The target is a Pseudomonadota antibiotic biosynthesis monooxygenase: MSKKLYCIAEFAPKAGREQELFELLMSLEPLTLREDGCVRYRVTRQVKHQQAPTLSKFSIVFNEEWASIEAFEEHCKQPYIAEFFKKYVETPETALTDDCNVRVFSDQI

The starting design is a 78-residue minibinder: MSSYEKEIEELIEELKAEMDYLKDSDISNDDMFDAGMEYVDKVVDVGEKAGDEELKADGYLEALLYFGLKFAQKIRAQ

Computed backbone of the complex, before any changes:
Amino acid sequence: MSKKLYCIAEFAPKAGREQELFELLMSLEPLTLREDGCVRYRVTRQVKHQQAPTLSKFSIVFNEEWASIEAFEEHCKQPYIAEFFKKYVETPETALTDDCNVRVFSDQI
Amino acid sequence: MSSYEKEIEELIEELKAEMDYLKDSDISNDDMFDAGMEYVDKVVDVGEKAGDEELKADGYLEALLYFGLKFAQKIRAQ
Repeated sequence: MSKKLYCIAEFAPKAGREQELFELLMSLEPLTLREDGCVRYRVTRQVKHQQAPTLSKFSIVFNEEWASIEAFEEHCKQPYIAEFFKKYVETPETALTDDCNVRVFSDQI
Repeated sequence: MSSYEKEIEELIEELKAEMDYLKDSDISNDDMFDAGMEYVDKVVDVGEKAGDEELKADGYLEALLYFGLKFAQKIRAQ
């Protein structure tokens, strides 16, 4: 029986590029939601709130849930994901991010 | 501009017009996905015929992200 995987992908947008990056990340949602094993895939923006006083430089976050580790790994191999990260995260001339982290969690260790 | 570059540009312009129309239509999510992916697949095919990996990757991503944005906008408006 496969173990669920929860993923938080965090993005620190370059100054003035937050809305553009948010829309580009949003464009991935309907594509990824059709992949086998994708349970949740939703890009969100950090909200300032009195109950959450600590702000992160990672103002844009993908909230992801995958039915298995294998489904998440297959997602990471998709050409559209690899090309997106290459252009908007890894290549300095075209990147819209200053930093990016991917964190994975399981409630079934 | 090569004939392959021009062909990809024309496909992307057709994609943009079609996605702009479909975003505001009553098309099903499955049918919209199929319509968008048909253009993406054609762009990739032209890039492969050209033997130009940069042209292929650029066309693929441009087509896919435009389609994905319009599709996401439609879904979020529901």

The site on the target is mostly helical. One stretch runs from Phe22 to Arg34, another from Pro79 to Tyr88, and a strand adds Arg42 and Val43. Nonpolar residues such as Pro30, Leu31 and Phe84 lie among charged neighbours. The binder lays helix 3 across this surface, while helix 2 reaches target Arg34.

All structures and binding effects here, however plausible, are computed rather than measured. Each variant is built on and compared with the current lead, initially the starting design.

## Variant 1: p.Gly68Ser + p.Leu69Ala

In binder helix 3, Gly68 grazes target Ser27 and Pro30, while Leu69 rests against Glu23. The pair of swaps ranks worse. Ser68 presses on target Ser27 and Leu31 and hydrogen-bonds to the Ser27 backbone, but Ala69 gives up Glu23, and binder Ala72 loses target Met26. Crowding or lost packing could be responsible.

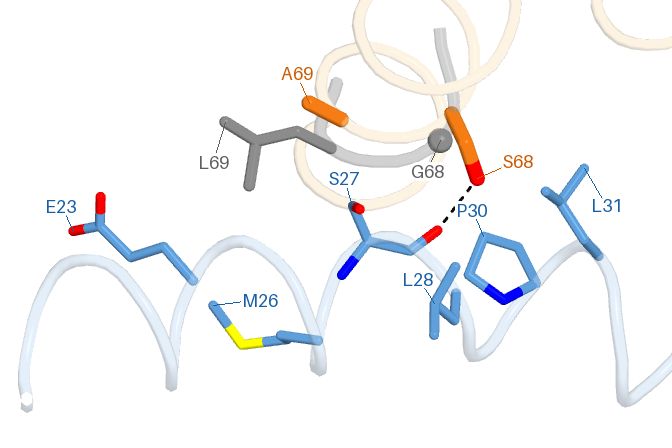
The p.Gly68Ser + p.Leu69Ala swaps, with old side chains gray, new ones orange, and target Glu23, Met26, Ser27, Leu28, Pro30 and Leu31 blue. These views use one predicted model apiece and draw its polar contacts as dashes; the discussion ignores those that don't recur across predictions.

## Variant 2: p.Phe67Met

The ring of binder Phe67, in helix 3, leans on target Leu31. Swapping in methionine is predicted to be harmless, though no gain. Met67 only brushes Leu31, suggesting that the ring's contact is dispensable.

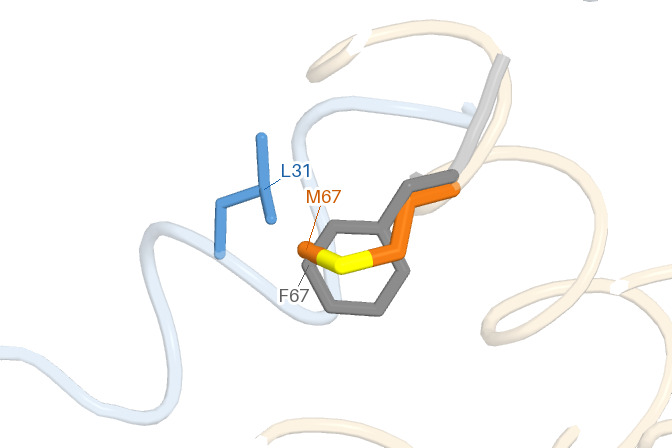
The p.Phe67Met swap beside target Leu31.

## Variant 3: p.Gly68Asn

Binder Gly68, close to target Ser27 and Pro30, now changes alone. Predicted affinity is far lower. Asn68 packs against target Ser27, Pro30 and Leu31, but more contact need not mean a better fit: a polar side chain is probably being wedged where there is little room.

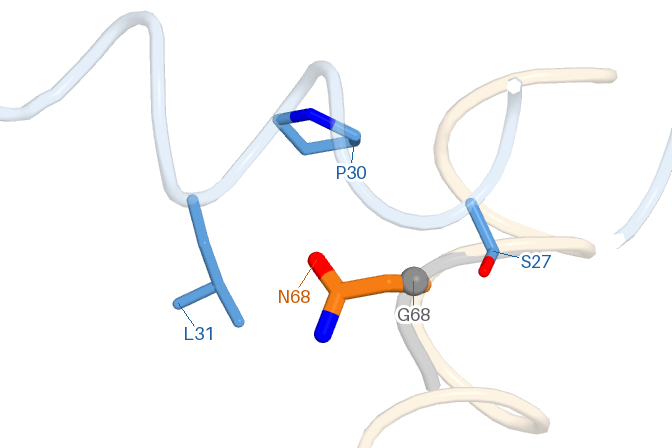
The p.Gly68Asn swap with target Ser27, Pro30 and Leu31.

## Variant 4: p.Arg76Asn

Near the end of helix 3, binder Arg76 forms a salt bridge with target Glu29, hydrogen-bonds to the Val43 backbone, and lies against Met26 and Arg42. The variant ranks about the same. Asn76 keeps only glancing contacts, so arginine's attractions may be offset by repulsion from the similarly charged target Arg42.

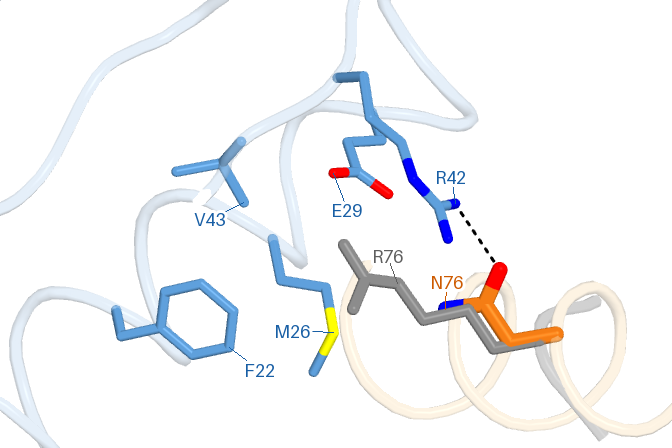
The p.Arg76Asn swap with target Phe22, Met26, Glu29, Arg42 and Val43.

## Variant 5: p.Asp45Ala

Asp45, in binder helix 2, makes no lasting contact with the target. This swap is expected to enhance affinity, and the variant becomes the current lead. Ala45 makes no lasting contact either, so the interface offers no explanation. Alanine's preference for helices may stabilize the binder itself.

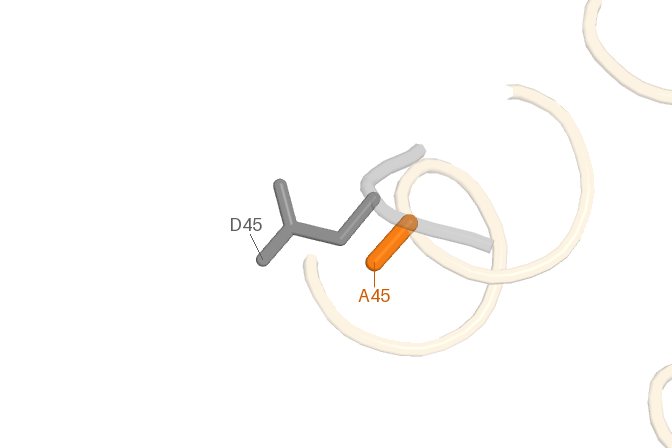
The p.Asp45Ala swap, with no target residue near enough to draw.

## Variant 6: p.Phe33Asp + p.Leu61Met

Binder Phe33, in helix 2, rests on target Arg34, and Leu61, in helix 3, meets target Glu83, Phe84 and Lys87. Predicted affinity is essentially unchanged. Asp33 gains a salt bridge to Arg34 as binder Asp30 loses its own, and Met61 keeps only Phe84. Gains and losses may cancel.

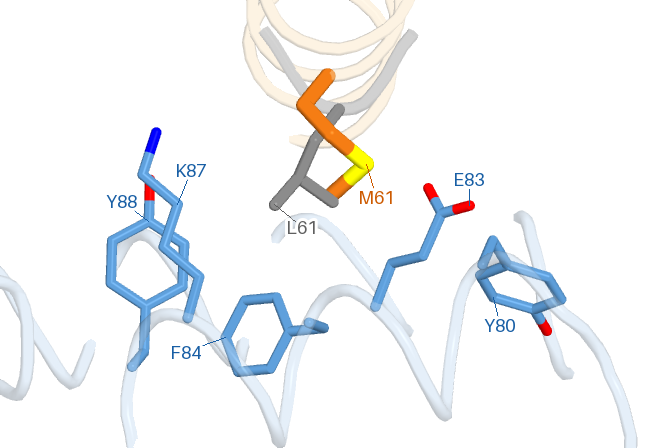
The p.Leu61Met swap with target Tyr80, Glu83, Phe84, Lys87 and Tyr88.

## Variant 7: p.Ala72Ile

Binder Ala72 tucks its methyl group against target Met26 and Pro30. With isoleucine, the modelled interface deteriorates. Ile72 keeps both partners, but contacts shift elsewhere, with binder Arg76 losing its hold on target Arg42 and Val43. The branched side chain may change how helix 3 sits.

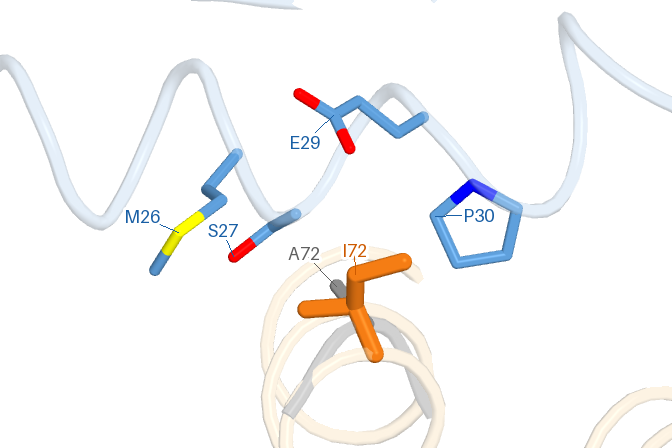
The p.Ala72Ile swap with target Met26, Ser27, Glu29 and Pro30.

## Variant 8: p.Arg76Trp

A large aromatic replaces the binder arginine that reaches target Met26, Glu29, Arg42 and Val43. The swap is predicted to be harmful. Trp76 makes just a hydrogen bond to Glu29. Since asparagine sheds arginine's contacts without penalty, tryptophan's bulk is the likelier problem.

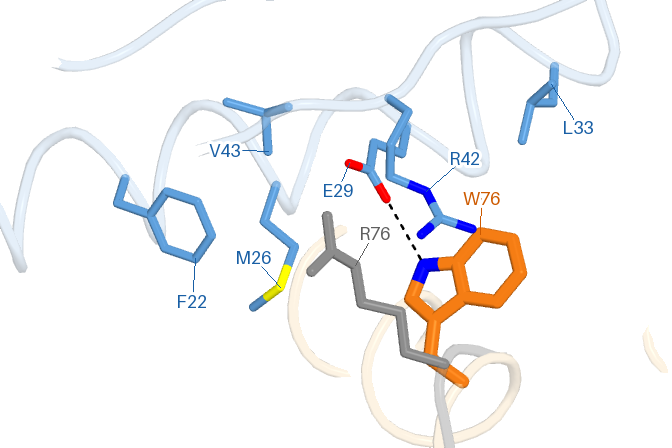
The p.Arg76Trp swap with target Phe22, Met26, Glu29, Leu33, Arg42 and Val43.

## Variant 9: p.Leu64Ile

From helix 3, binder Leu64 spans the site's helical stretches, touching target Leu31 and Tyr80. The modelled interface improves, and Ile64 joins Ala45 in the current lead. Its partners are the same, and binder Leu65 even loses target Tyr88, so the contacts don't explain the gain. Isoleucine's shape may simply fit better.

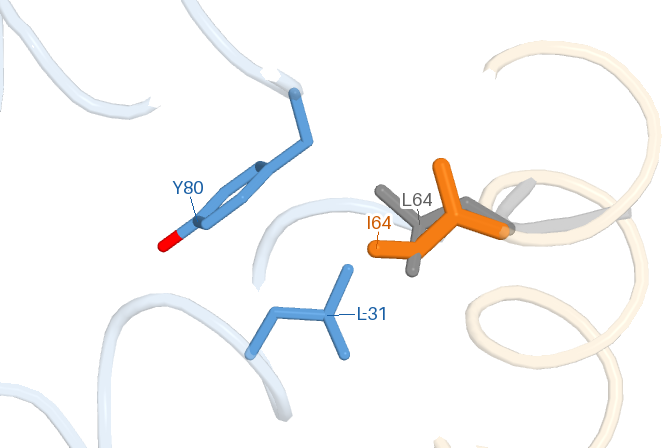
The p.Leu64Ile swap with target Leu31 and Tyr80.

## Variant 10: p.Ala57Lys

Early in helix 3, binder Ala57 just reaches target Glu83. The ranking hardly moves. Lys57 lies against Glu83 but also brings its positive charge near target Lys86, which may cancel any benefit.

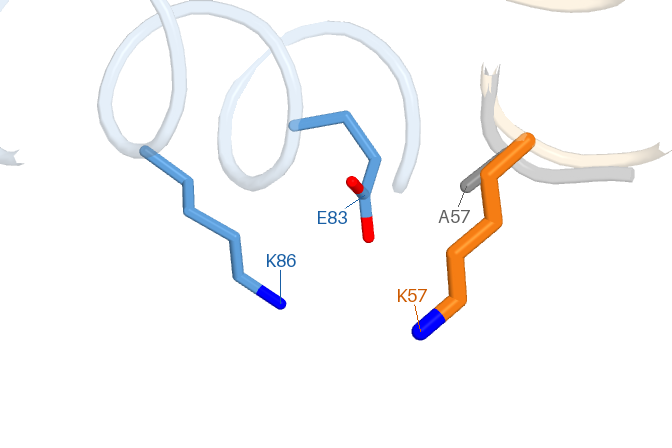
The p.Ala57Lys swap with target Glu83 and Lys86.

## Variant 11: p.Leu61Met

Binder Leu61, nestled against target Glu83, Phe84 and Lys87, is swapped by itself. Predicted affinity is lower. Met61 trades Lys87 for Tyr80, and binder Ile64 loses target Leu31. Methionine may unsettle the neighbouring packing, a cost perhaps absent or masked in variant 6, which has Leu64 and Asp33.

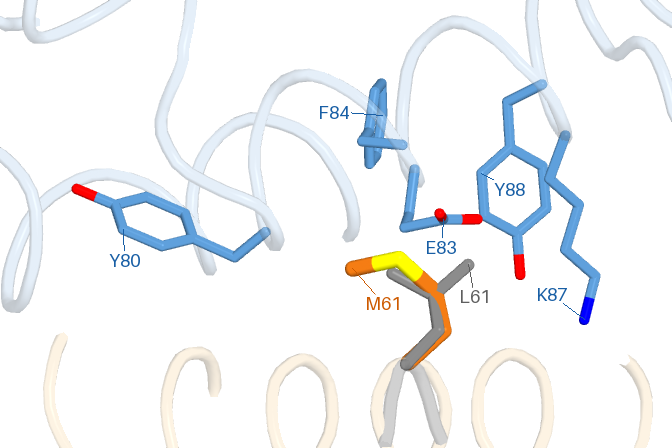
The p.Leu61Met swap among target Tyr80, Glu83, Phe84, Lys87 and Tyr88.

## Variant 12: p.Leu65Ile + p.Gly68Arg

Binder Leu65 contacts target Phe84, and a helical turn later Gly68 skims target Ser27 and Pro30. This variant ranks far worse. It cannot be placed reliably on the target, so its contacts are unknown. Arginine's size is a plausible cause, though the swaps are not separated.

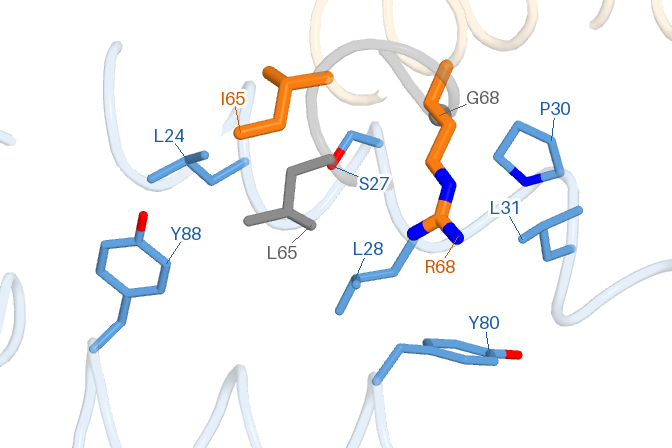
The p.Leu65Ile + p.Gly68Arg swaps with target Leu24, Ser27, Leu28, Pro30, Leu31, Tyr80 and Tyr88.

## Variant 13: p.Leu65Phe

Here only binder Leu65, the partner of target Phe84, changes. The swap is expected to reduce affinity. Phe65 reaches target Leu24, Leu28, Phe84 and Tyr88, but binder Leu61 loses Phe84, and binder Ile64 loses target Leu31 and Tyr80. The ring seems to make room at its neighbours' expense.

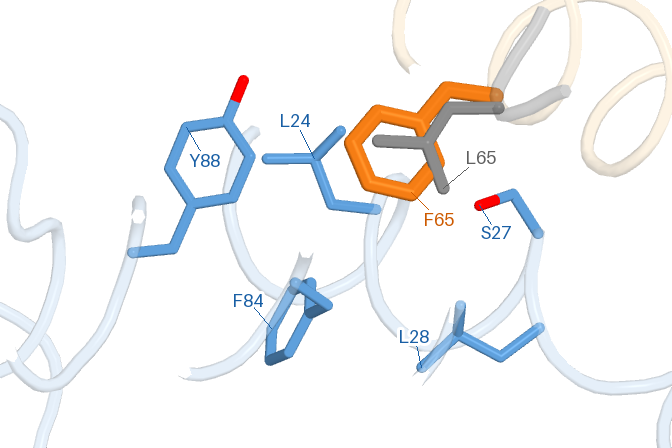
The p.Leu65Phe swap with target Leu24, Ser27, Leu28, Phe84 and Tyr88.

## Variant 14: p.Tyr60Ser + p.Leu61Ala

Binder Tyr60 covers target Pro79 and Tyr80 and hydrogen-bonds to the latter's backbone, while Leu61 meets target Glu83, Phe84 and Lys87. The modelled interface deteriorates sharply. Neither small replacement keeps a steady contact, which probably leaves this end of helix 3 unanchored. Each swap's share is unknown.

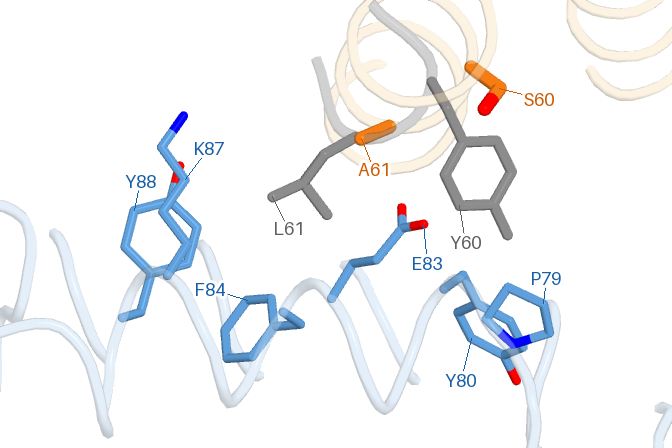
The p.Tyr60Ser + p.Leu61Ala swaps with target Pro79, Tyr80, Glu83, Phe84, Lys87 and Tyr88.

## Variant 15: p.Gly68Tyr + p.Arg76Leu

Binder Gly68 sits by target Ser27 and Pro30, and Arg76 reaches target Met26, Glu29 and the strand. Predicted affinity is much lower, and no dependable binding arrangement emerges. A tyrosine ring at the tight position 68 is the likelier culprit, but Leu76 may contribute.

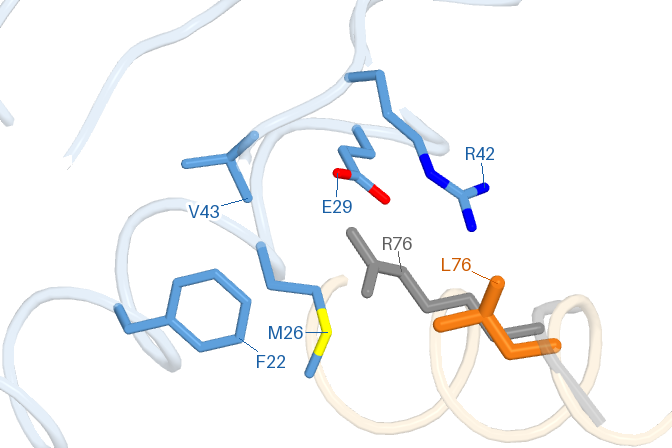
The p.Arg76Leu swap, laid onto the earlier design's pose, with target Phe22, Met26, Glu29, Arg42 and Val43.

## Variant 16: p.Phe67Met

Binder Phe67 still leans on target Leu31, now alongside Ile64. The variant ranks level with the current lead. Met67 again makes only faint contact with Leu31, so the ring appears optional in this setting too.

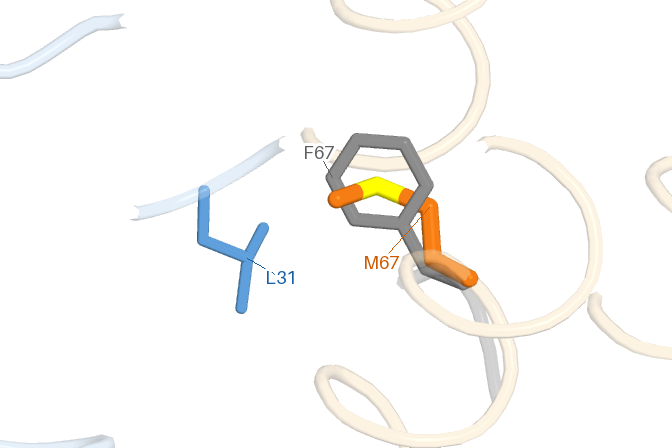
The p.Phe67Met swap next to target Leu31.

## Variant 17: p.Phe33Trp + p.Gly68Trp

Tryptophans replace binder Phe33, against target Arg34, and binder Gly68, near target Ser27 and Pro30. The combination is predicted to be very harmful. The binder's placement is too uncertain to read contacts from. Crowding at position 68 would fit the earlier variants, while Trp33's effect is unknown.

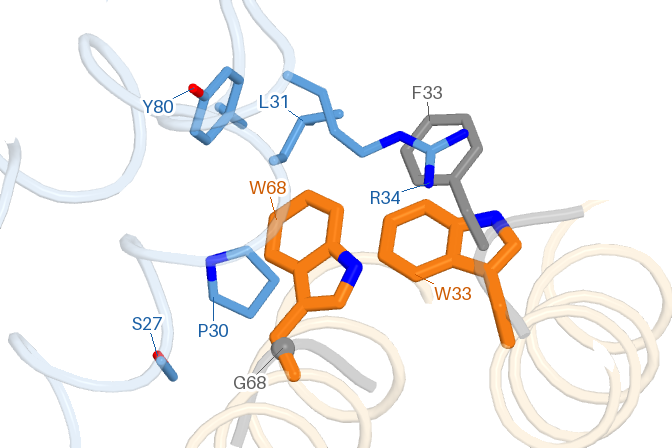
The p.Phe33Trp + p.Gly68Trp swaps with target Ser27, Pro30, Leu31, Arg34 and Tyr80.

## Variant 18: p.Phe67Met + p.Phe71Leu

Binder Phe67 and Phe71, a turn apart, rest on target Leu31 and Pro30 respectively. The variant ranks better, and both swaps enter the current lead. Met67 grazes Leu31, and Leu71 keeps Pro30. Because p.Phe67Met alone is neutral, the gain probably comes from a neater fit of Leu71, either by itself or together with Met67.

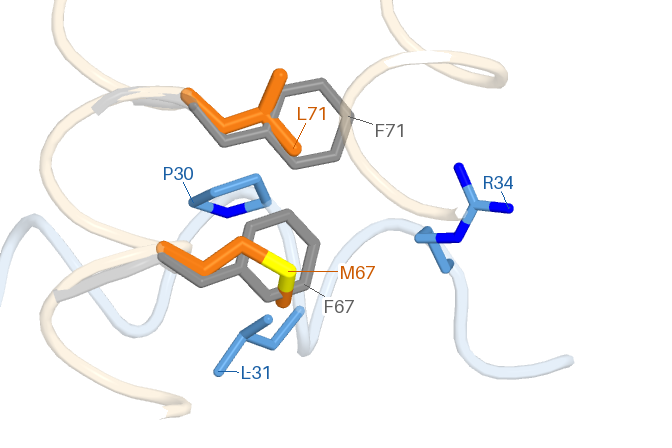
The p.Phe67Met + p.Phe71Leu swaps with target Pro30, Leu31 and Arg34.

## Variant 19: p.Gly68Ile + p.Gln73Tyr

Binder Gly68 now lightly touches target Ser27, Pro30 and Leu31, and Gln73, further along helix 3, brushes target Met26. The swaps are expected to reduce affinity greatly. No trustworthy bound structure results. Isoleucine probably holds the helix off the target, although Tyr73 cannot be ruled out.

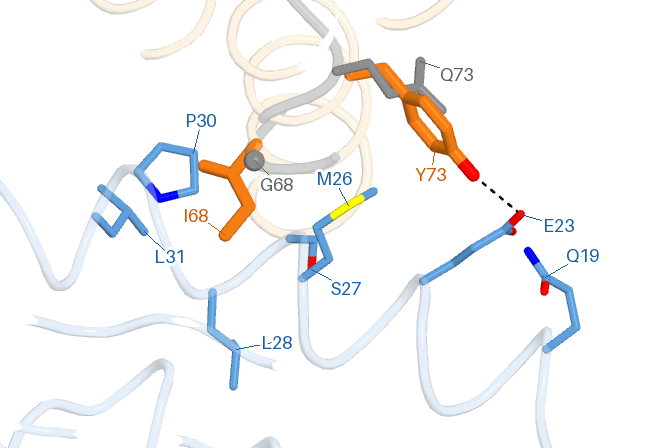
The p.Gly68Ile + p.Gln73Tyr swaps with target Gln19, Glu23, Met26, Ser27, Leu28, Pro30 and Leu31.

## What this target wants

The best design is variant 18, carrying p.Asp45Ala + p.Leu64Ile + p.Phe67Met + p.Phe71Leu. It ranks far better than the start, and its interface is predicted with confidence.

Its sequence is: MSSYEKEIEELIEELKAEMDYLKDSDISNDDMFDAGMEYVDKVVAVGEKAGDEELKADGYLEAILYMGLKLAQKIRAQ

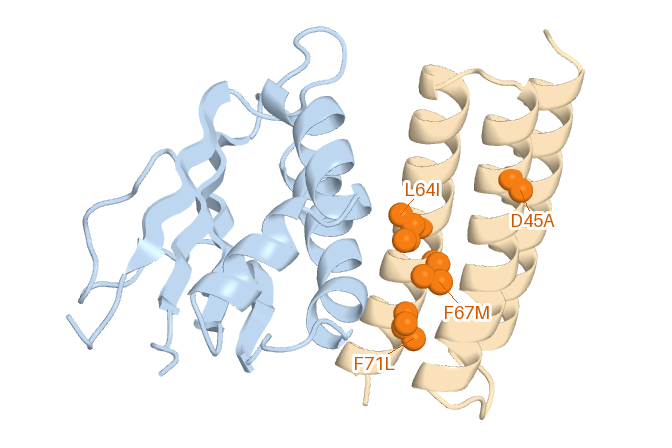
The final complex, with the target pale blue, the binder pale orange, and side chains that differ from the start as orange spheres.

The predictions favor a closely fitted, largely nonpolar face on binder helix 3. Tyr60 and Leu61 hold the target stretch from Pro79 to Lys87, Ile64 bridges target Leu31 and Tyr80, and Leu65 meets target Ser27 and Phe84. Binder Leu71, paired with Met67, suits target Pro30. In helix 2, Asp30 and Phe33 engage target Arg34, and alanine is preferred to aspartate at position 45, away from the interface.

Where helix 3 passes target Met26 to Leu31, the predictions favor staying small, with alanine at binder position 72 and above all glycine at 68. Every variant replacing that glycine ranks worse, though only asparagine is tested alone. There is more latitude at binder position 57, which accepts lysine, and 76, which accepts asparagine. The changes to avoid, as modelled, are shrinking positions 60 and 61 together, placing Met61 beside Ile64, and adding bulk at 65, 68, 72 or 76, even when it brings new contacts.